# Editing a nanobody against a Sinobaca phosphatase

The target is a protein-tyrosine-phosphatase from Sinobaca: MKTHVLFVCLGNICRSPIAEAVFRSCAAAENLENAVKIESCGLGDWHIGRPPHEKTLEVLNEHQINTSELKASLFDKTKVSKDTYIIVMDDENEQTVRSLISPDSVKAVHKLLDFHPEIQTGTDVPDPYFSGDFSGVYDMIEQSCKPLLNWVRKREGL

The starting nanobody, numbered sequentially along its chain: QVQLVESGGGVVQTGDSLMLSCTVSGHTVSDYTMGWFRQTPRKQREFVAAIGGLSGMTIYGNSVKGRFTVSRDNAKNMVYLRMNSLKPEDTAVYFCAVDEDRGGDLLDYDDWDYWGQGTQVTVSS

Computed backbone of the complex, before any changes:
């Protein structure tokens, strides 16, 4: 079974698409893109099928990150398994995910910023949909992706 | 024909609670995103809250999060907005709306397809 990393936020147009795209770029740089299935989804259904928010696309394009495969989808508990690492953006995401699945149906559930080298454990990725701060959110996510990849690699023997 | 009718508005005092209702016909409330907006005389309609049809998940504007709750009754085909800890700044006409196309921007009122006529909420100091 292939290692699976699934990024989850509320709408799947702002935070989790950044995480998916940046993590995929990190994995490709380490020649691991084919060893790890990388996806994102949302807990709310109001953006299904939509590309990322315009400002999400802007910030990713500014950093030359490929956005062509990003599309909002709804969390589907039937598509996760014991090979799945679920990476959420905030406490509300974590609580919702844990209410939708049994604890031993996935490999792990963690908040993304727990992997950030300098940010305190337990910190949320703020939702830029309302705040407008896409650059700050990108920076937090980007700095967490390489440590997350290294952590997954060690656990999976990649 | 889709029709939305708001009710439950009125005059209340700062700190009071009020519940608005939206009766929906021509659409099933659990099939679409349902939402609430509000408008004051000098401003554009402001997003208040929404509830997802498939997911049942809710989302709130920053000015109301923690005070307002959106909900629905699928059997009665109704949507509700429970407003607690009301402030004079909440004084507005409140509108119920339907977003048929899940690809839209929730905060952009032009992306919502059907609207009620609104109900006035006035919060006195």
């Amino acid at each position: 079974m292939k290692t699976h990393v699934l990024f989850v936020c509320l709408g799947n147009i702002c935070r989790s698409p950044i995480a998916e795209a940046v993590f995929r770029s990190c994995a490709a740089a380490e020649n691991l893109e084919n060893a790890v299935k990388i996806e994102s989804c949302g807990l709310g259904d109001w953006h299904i099928g939509r590309p990322p928010h315009e400002k999400t696309l802007e910030v990713l394009n500014e950093h030359q990150i490929n956005t062509s495969e990003l599309k909002a989808s709804l969390f589907d508990k039937t598509k996760v398994s014991k090979d799945t690492y679920i990476i959420v953006m905030d406490d509300e995401n974590e609580q919702t995910v844990r209410s939708l699945i049994s604890p031993d149906s996935v490999k792990a559930v963690h908040k993304l910023l727990d992997f950030h080298p300098e940010i305190q454990t337990g910190t949320d990725v703020p939702d830029p949909y309302f705040s407008g701060d896409f650059s700050g959110v990108y920076d937090m996510i980007e700095q967490s992706c390489k440590p997350l990849l290294n952590w997954v690699r060690k656990r999976e023997g990649l | 024909q889709v029709q939305l009718v708001e009710s439950g508005g009125g005059v209340v005092q700062t700190g009071d609670s009020l519940m608005l209702s939206c009766t929906v016909s021509g659409h099933t409330v659990s099939d679409y995103t349902m939402g609430w907006f509000r408008q004051t005389p000098r401003k554009q309609r402001e997003f208040v809250a929404a509830i997802g049809g498939l997911s049942g998940m809710t989302i709130y504007g920053n000015s109301v999060k923690g005070r307002f709750t959106v909900s629905r009754d699928n059997a009665k085909n109704m949507v509700y907005l429970r407003m607690n800890s009301l402030k004079p700044e909440d004084t507005a006409v409140y509108f119920c709306a339907v977003d048929e196309d899940r690809g839209g921007d929730l905060l952009d009122y032009d992306d919502w397809d059907y609207w009620g006529q609104g109900t006035q909420v006035t919060v006195s100091s």

All structures and outcomes here are model predictions, untested by experiment.

1. G52R and G53K go into CDR2 together, and the modelled interface deteriorates sharply. In the parent, Gly52 grazes the target's Asp45 and Trp46, while the Gly53 backbone hydrogen-bonds to Asp45. The variant cannot be placed reliably. Positive charges might seem to suit an aspartate, but there may be no room for such long side chains.

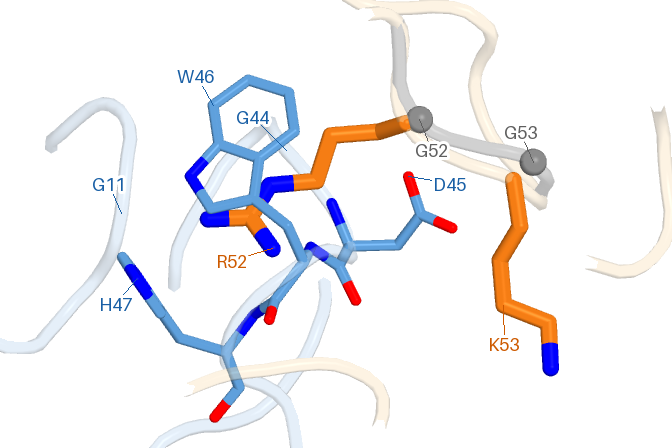
G52R and G53K laid onto the parent's pose near target Asp45 and Trp46, with old side chains gray, new ones orange and target residues blue. Each close-up shows one of several predicted models, with close polar atoms joined by dashes; the discussion ignores those that don't recur across predictions.

2. T28N, in CDR1, is predicted to be neutral. Neither threonine nor asparagine makes lasting contact with the target here, which probably explains the indifference. The parent stays.

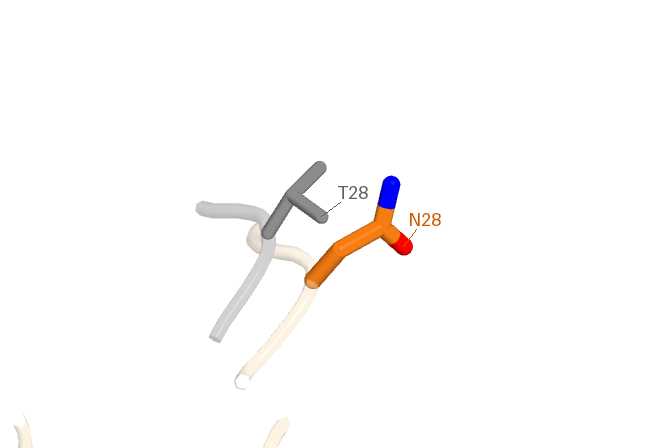
T28N, with no target residue near enough to draw.

3. With T33W, also in CDR1, the design comes out far behind in the prediction. Thr33 rests against the target's Trp46, whereas the tryptophan variant has no dependable binding arrangement. The space beside the target's ring probably fits only a compact side chain.

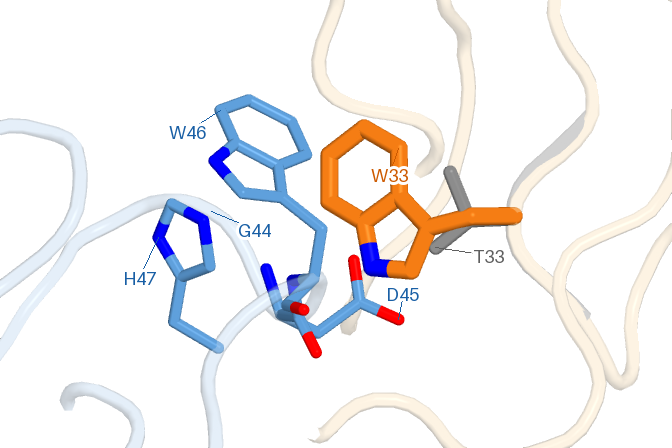
T33W laid onto the parent's pose, beside target Gly44, Asp45, Trp46 and His47.

4. S55G in CDR2 and L107F in CDR3 are together predicted to be deleterious. Ser55 touches the target's Gly44 and hydrogen-bonds to Asp45 through both backbone and side chain; glycine keeps none of this. Phe107 still lies against target Tyr129 and Phe130, but lacks leucine's backbone bond to Tyr129. The binder's Phe47 also loses Phe130, and a new bond from its Gly103 to target Arg50 evidently does not compensate.

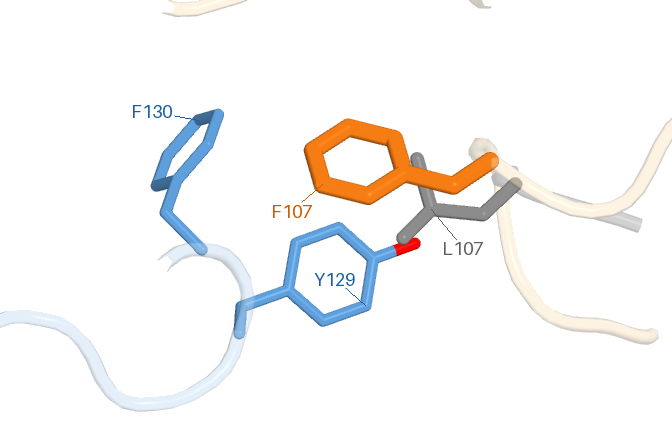
L107F beside target Tyr129 and Phe130.

5. The CDR2 pair G52S and L54I is predicted to bind more weakly. Ser52 adds a hydrogen bond to the target's Asp45 and leans on Trp46, while Ile54 keeps leucine's contacts with Asp45. Elsewhere, though, the binder's Ser55 loses target Gly44, and its Gly104 loses a backbone bond to His47. A local gain may come at the cost of the wider fit.

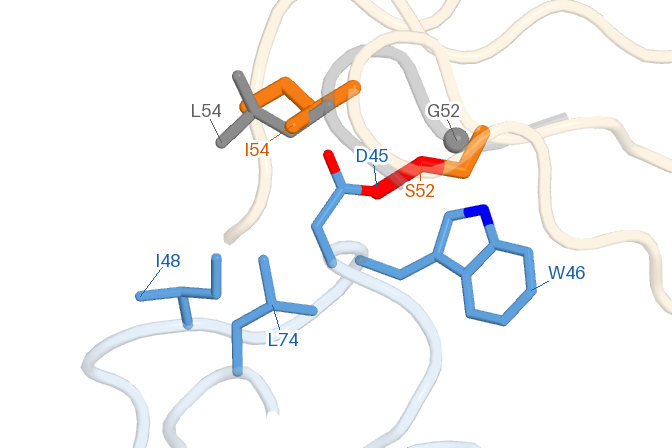
L54I and G52S near target Asp45, Trp46, Ile48 and Leu74.

6. S55T comes next, and the modelled interface improves. Threonine keeps serine's backbone and side-chain hydrogen bonds to the target's Asp45, and trades contact with Gly44 for contact with Leu74. Its extra methyl group plausibly adds hydrophobic packing while the hydroxyl goes on serving the aspartate. This design becomes the parent.

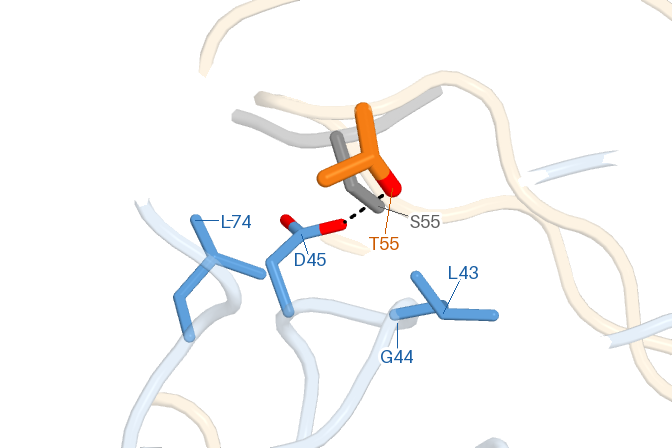
S55T among target Leu43, Gly44, Asp45 and Leu74.

7. T58G, in CDR2, leaves the prediction essentially unchanged. Either residue only brushes the target's Leu10 and Trp46. The binder's Thr55 gains contact with target Gly44, while its Ile59 loses Tyr129 and its Gly104 loses the bond to His47. The edit is not kept.

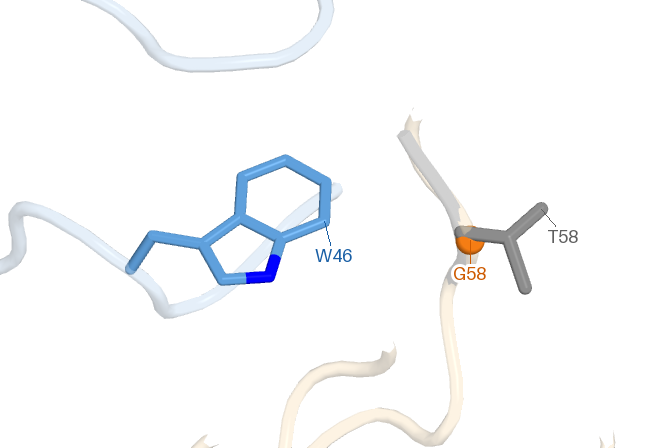
T58G near target Trp46.

8. D99F and D110N, both in CDR3, come out ahead in the prediction. Asp99 has no steady partner, but phenylalanine reaches the target's Trp46, and the binder's Leu106 gains a backbone bond to His47. Position 110 stays off the target before and after. Aromatic packing is an appealing explanation, although this round cannot separate the edits. Both carry forward.

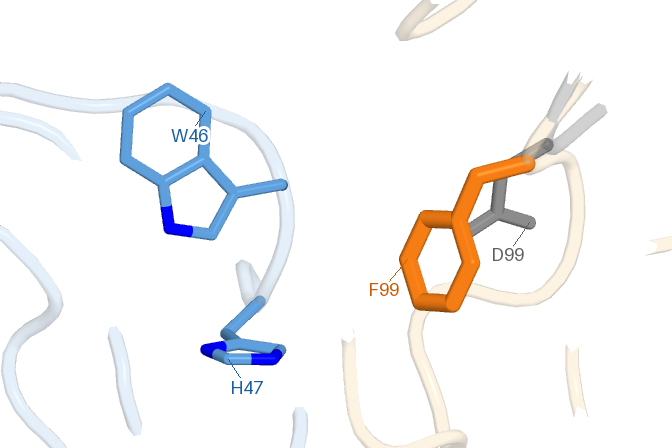
D99F beside target Trp46 and His47.

9. Combining G53R and I59E in CDR2 makes the design much less likely to bind, by the model. The parent's Gly53 bonds to target Asp45, and its Ile59 nestles among Leu10, Trp46, Tyr129 and Phe130. No trustworthy complex emerges for the variant. Crowding at 53 could be responsible, as could forcing a carboxylate into that hydrophobic cluster.

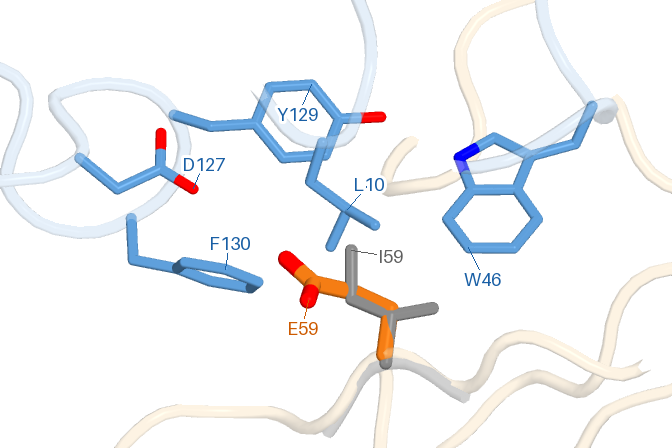
I59E with target Leu10, Trp46, Asp127, Tyr129 and Phe130.

10. F99G is predicted to be deleterious. Removing the ring ends this position's contact with the target's Trp46. The binder's Gly103 gains a backbone bond to Trp46, but its Arg102 lets go of the Asp45 backbone and Ile48, and its Gly104 loses Arg50. This single edit suggests that Phe99 both covers the tryptophan and helps position CDR3.

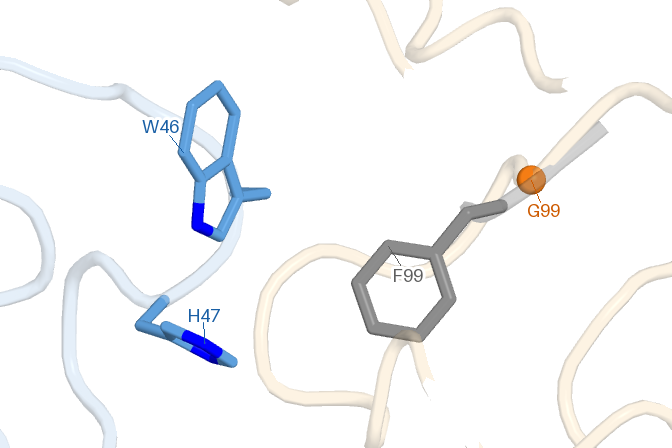
F99G beside target Trp46 and His47.

11. With L54I in CDR2 and L106Y in CDR3, the modelled interface deteriorates badly. The parent's Leu54 touches target Asp45 and Leu74, while Leu106 sits against Trp46 and makes backbone bonds to His47 and Tyr129. The variant's placement is uncertain. Tyrosine may be too bulky there, but isoleucine, also present in round 5, could share the blame.

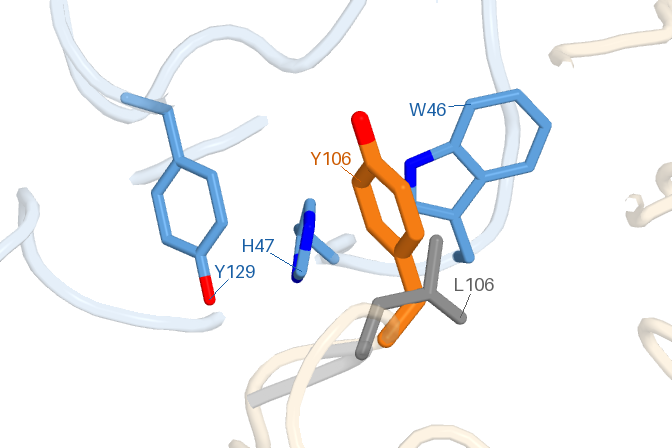
L106Y among target Trp46, His47 and Tyr129.

12. G53S and F99Y come out behind in the prediction. Each keeps its old contact and adds a hydrogen bond: Ser53 to the target's Asp45, Tyr99 to the Trp46 backbone. However, the binder's Thr55 loses its backbone bond to Asp45, and its Arg102 loses the Asp45 backbone and Ile48. The new hydroxyls seem to displace existing interactions.

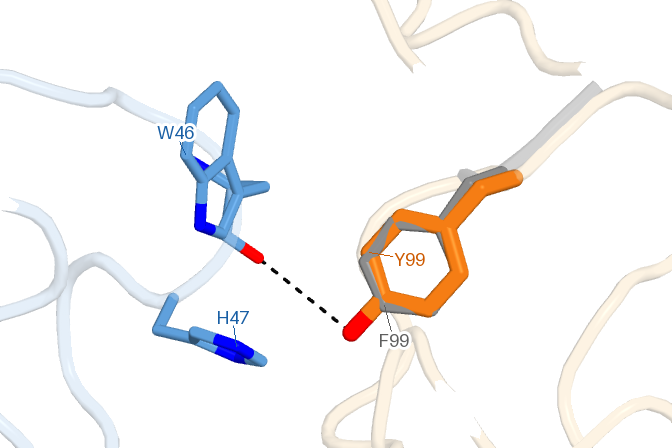
F99Y beside target Trp46 and His47.

13. Paired with I59T, F99Y gives a design predicted to bind more weakly than the parent. Tyr99 again bonds to the target's Trp46 backbone, while the binder's Leu106 loses its bond to His47. Thr59 retains Trp46 but gives up Leu10, Tyr129 and Phe130, probably because it is smaller and more polar than isoleucine. Neither edit's cost is isolated.

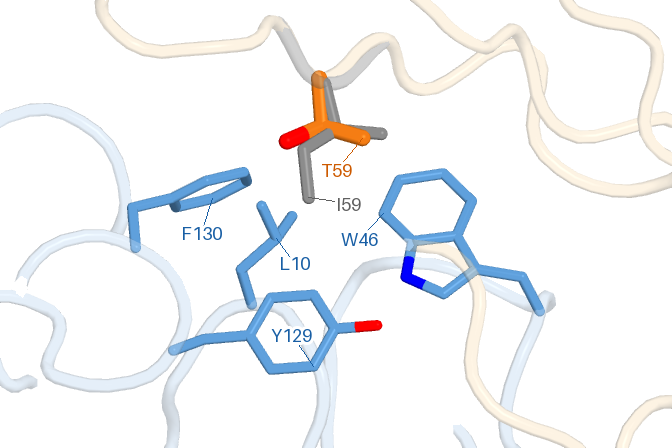
I59T with target Leu10, Trp46, Tyr129 and Phe130.

14. R102Y and D105F, in CDR3, are predicted to be strongly deleterious. Tyr102 lies against the target's Asp45 and Trp46, without arginine's bond to the Asp45 backbone or its contact with Ile48. Phe105 touches target Ile13, Arg50, His53 and Tyr129, but cannot make aspartate's hydrogen bond to Tyr129. The binder's Phe47 and Ile59 also lose Phe130 and Tyr129, respectively. Added aromatic surface appears a poor substitute for these polar anchors.

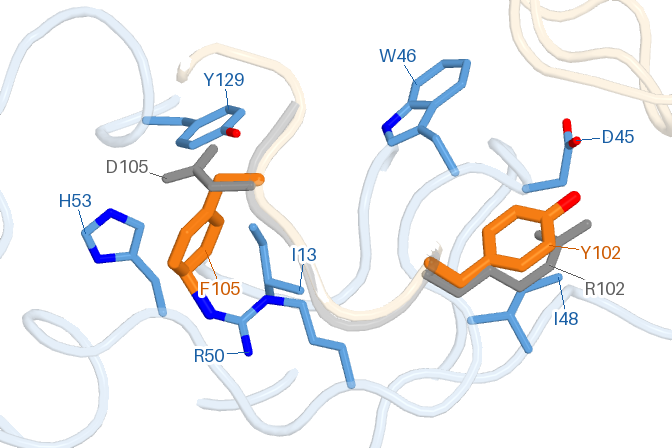
D105F and R102Y with target Ile13, Asp45, Trp46, Ile48, Arg50, His53 and Tyr129.

15. G56D in CDR2 and G104K in CDR3 yield a design predicted to bind more tightly. Gly56 skims the target's Asp45, whereas Asp56 makes no lasting contact. Lys104 keeps glycine's backbone bond to target Arg50 and regains the one to His47. Replacing flexible glycines may steady the loops, though the contacts do not show which edit matters. Both join the parent.

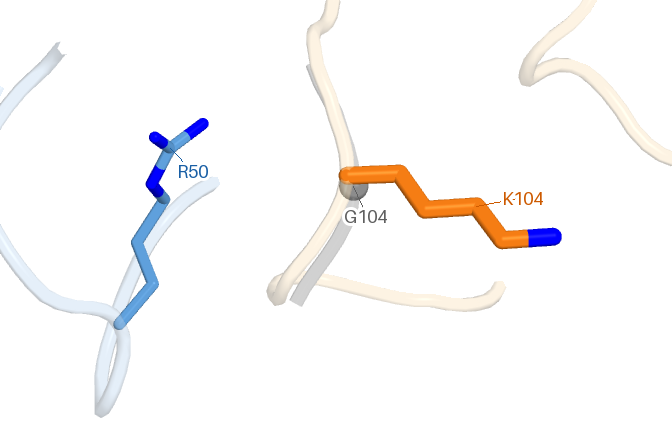
G104K near target Arg50.

16. After L54R, the design is less likely to bind, by the model. Arginine makes the same backbone bond and contact with the target's Asp45 as leucine, and forms no salt bridge despite the neighboring negative charge. The contacts do not explain the decline.

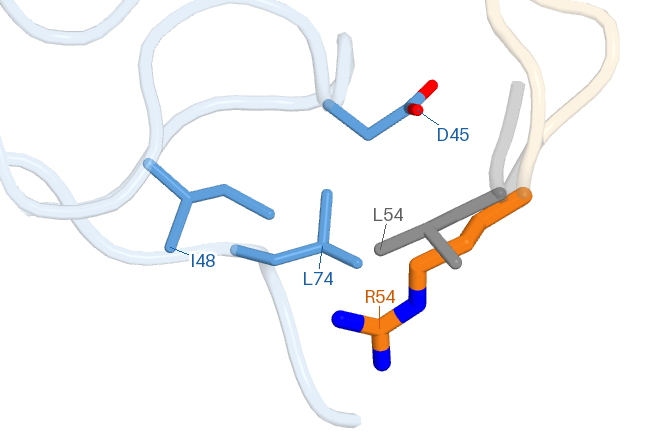
L54R near target Asp45, Ile48 and Leu74.

17. L106M and L107R, in CDR3, fall far behind in the prediction. Met106 still touches the target's Trp46 but loses leucine's backbone bonds to His47 and Tyr129. Arg107 keeps the bond to Tyr129 and the contacts with Tyr129 and Phe130. The lost bonds could account for the drop, as could a charge pressed against that aromatic patch.

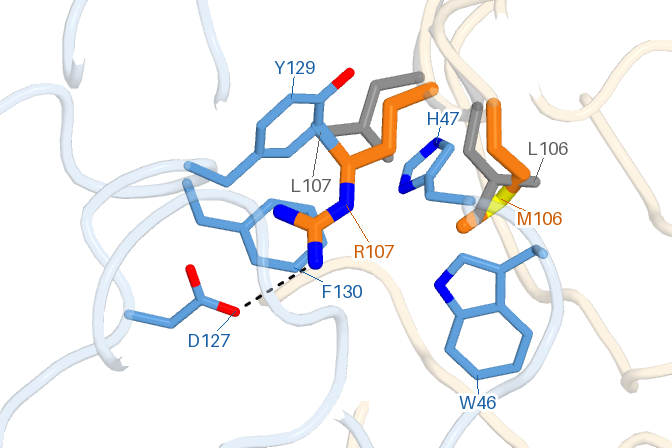
L107R and L106M with target Trp46, His47, Asp127, Tyr129 and Phe130.

The best design overall comes from round 15 and carries S55T, G56D, D99F, G104K and D110N. It is far ahead of the start in the prediction, with a confidently modelled interface.

Its sequence is: QVQLVESGGGVVQTGDSLMLSCTVSGHTVSDYTMGWFRQTPRKQREFVAAIGGLTDMTIYGNSVKGRFTVSRDNAKNMVYLRMNSLKPEDTAVYFCAVFEDRGKDLLDYNDWDYWGQGTQVTVSS

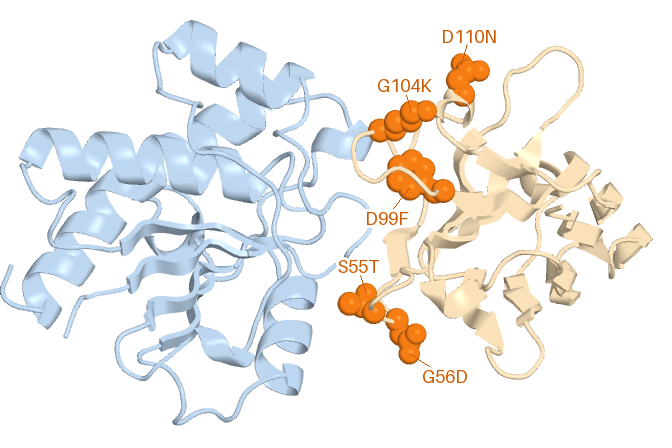
The final complex, with the target pale blue, the binder pale orange and side chains that differ from the start as orange spheres.

The predictions favor a binder that surrounds the target's Trp46 with snug, mostly hydrophobic side chains: Thr33, Met57, Ile59, Phe99 and Leu106. The binder's Ile59 and Leu107 extend this cover over target Tyr129 and Phe130, with framework residues Phe47 and Asn62 also meeting Phe130. Framework Lys65 forms a salt bridge with target Glu92.

The main polar anchor is the target's Asp45, held by the backbones of binder residues 53 to 55, the Thr55 hydroxyl and the Arg102 side chain. Here the model prefers glycines at 52 and 53, leucine at 54 and threonine at 55. In CDR3, it favors keeping the backbone bonds from 104, 106 and 107 to target His47, Arg50 and Tyr129, along with the bond from Asp105 to Tyr129.

The predictions discourage bulk at 33, arginine at 54 and stripping the ring from 99. More tentatively, since these edits come in pairs, they argue against enlarging 52 or 53, polar residues at 59, tyrosine at 99, aromatics at 102 and 105, and replacing the leucines at 106 and 107.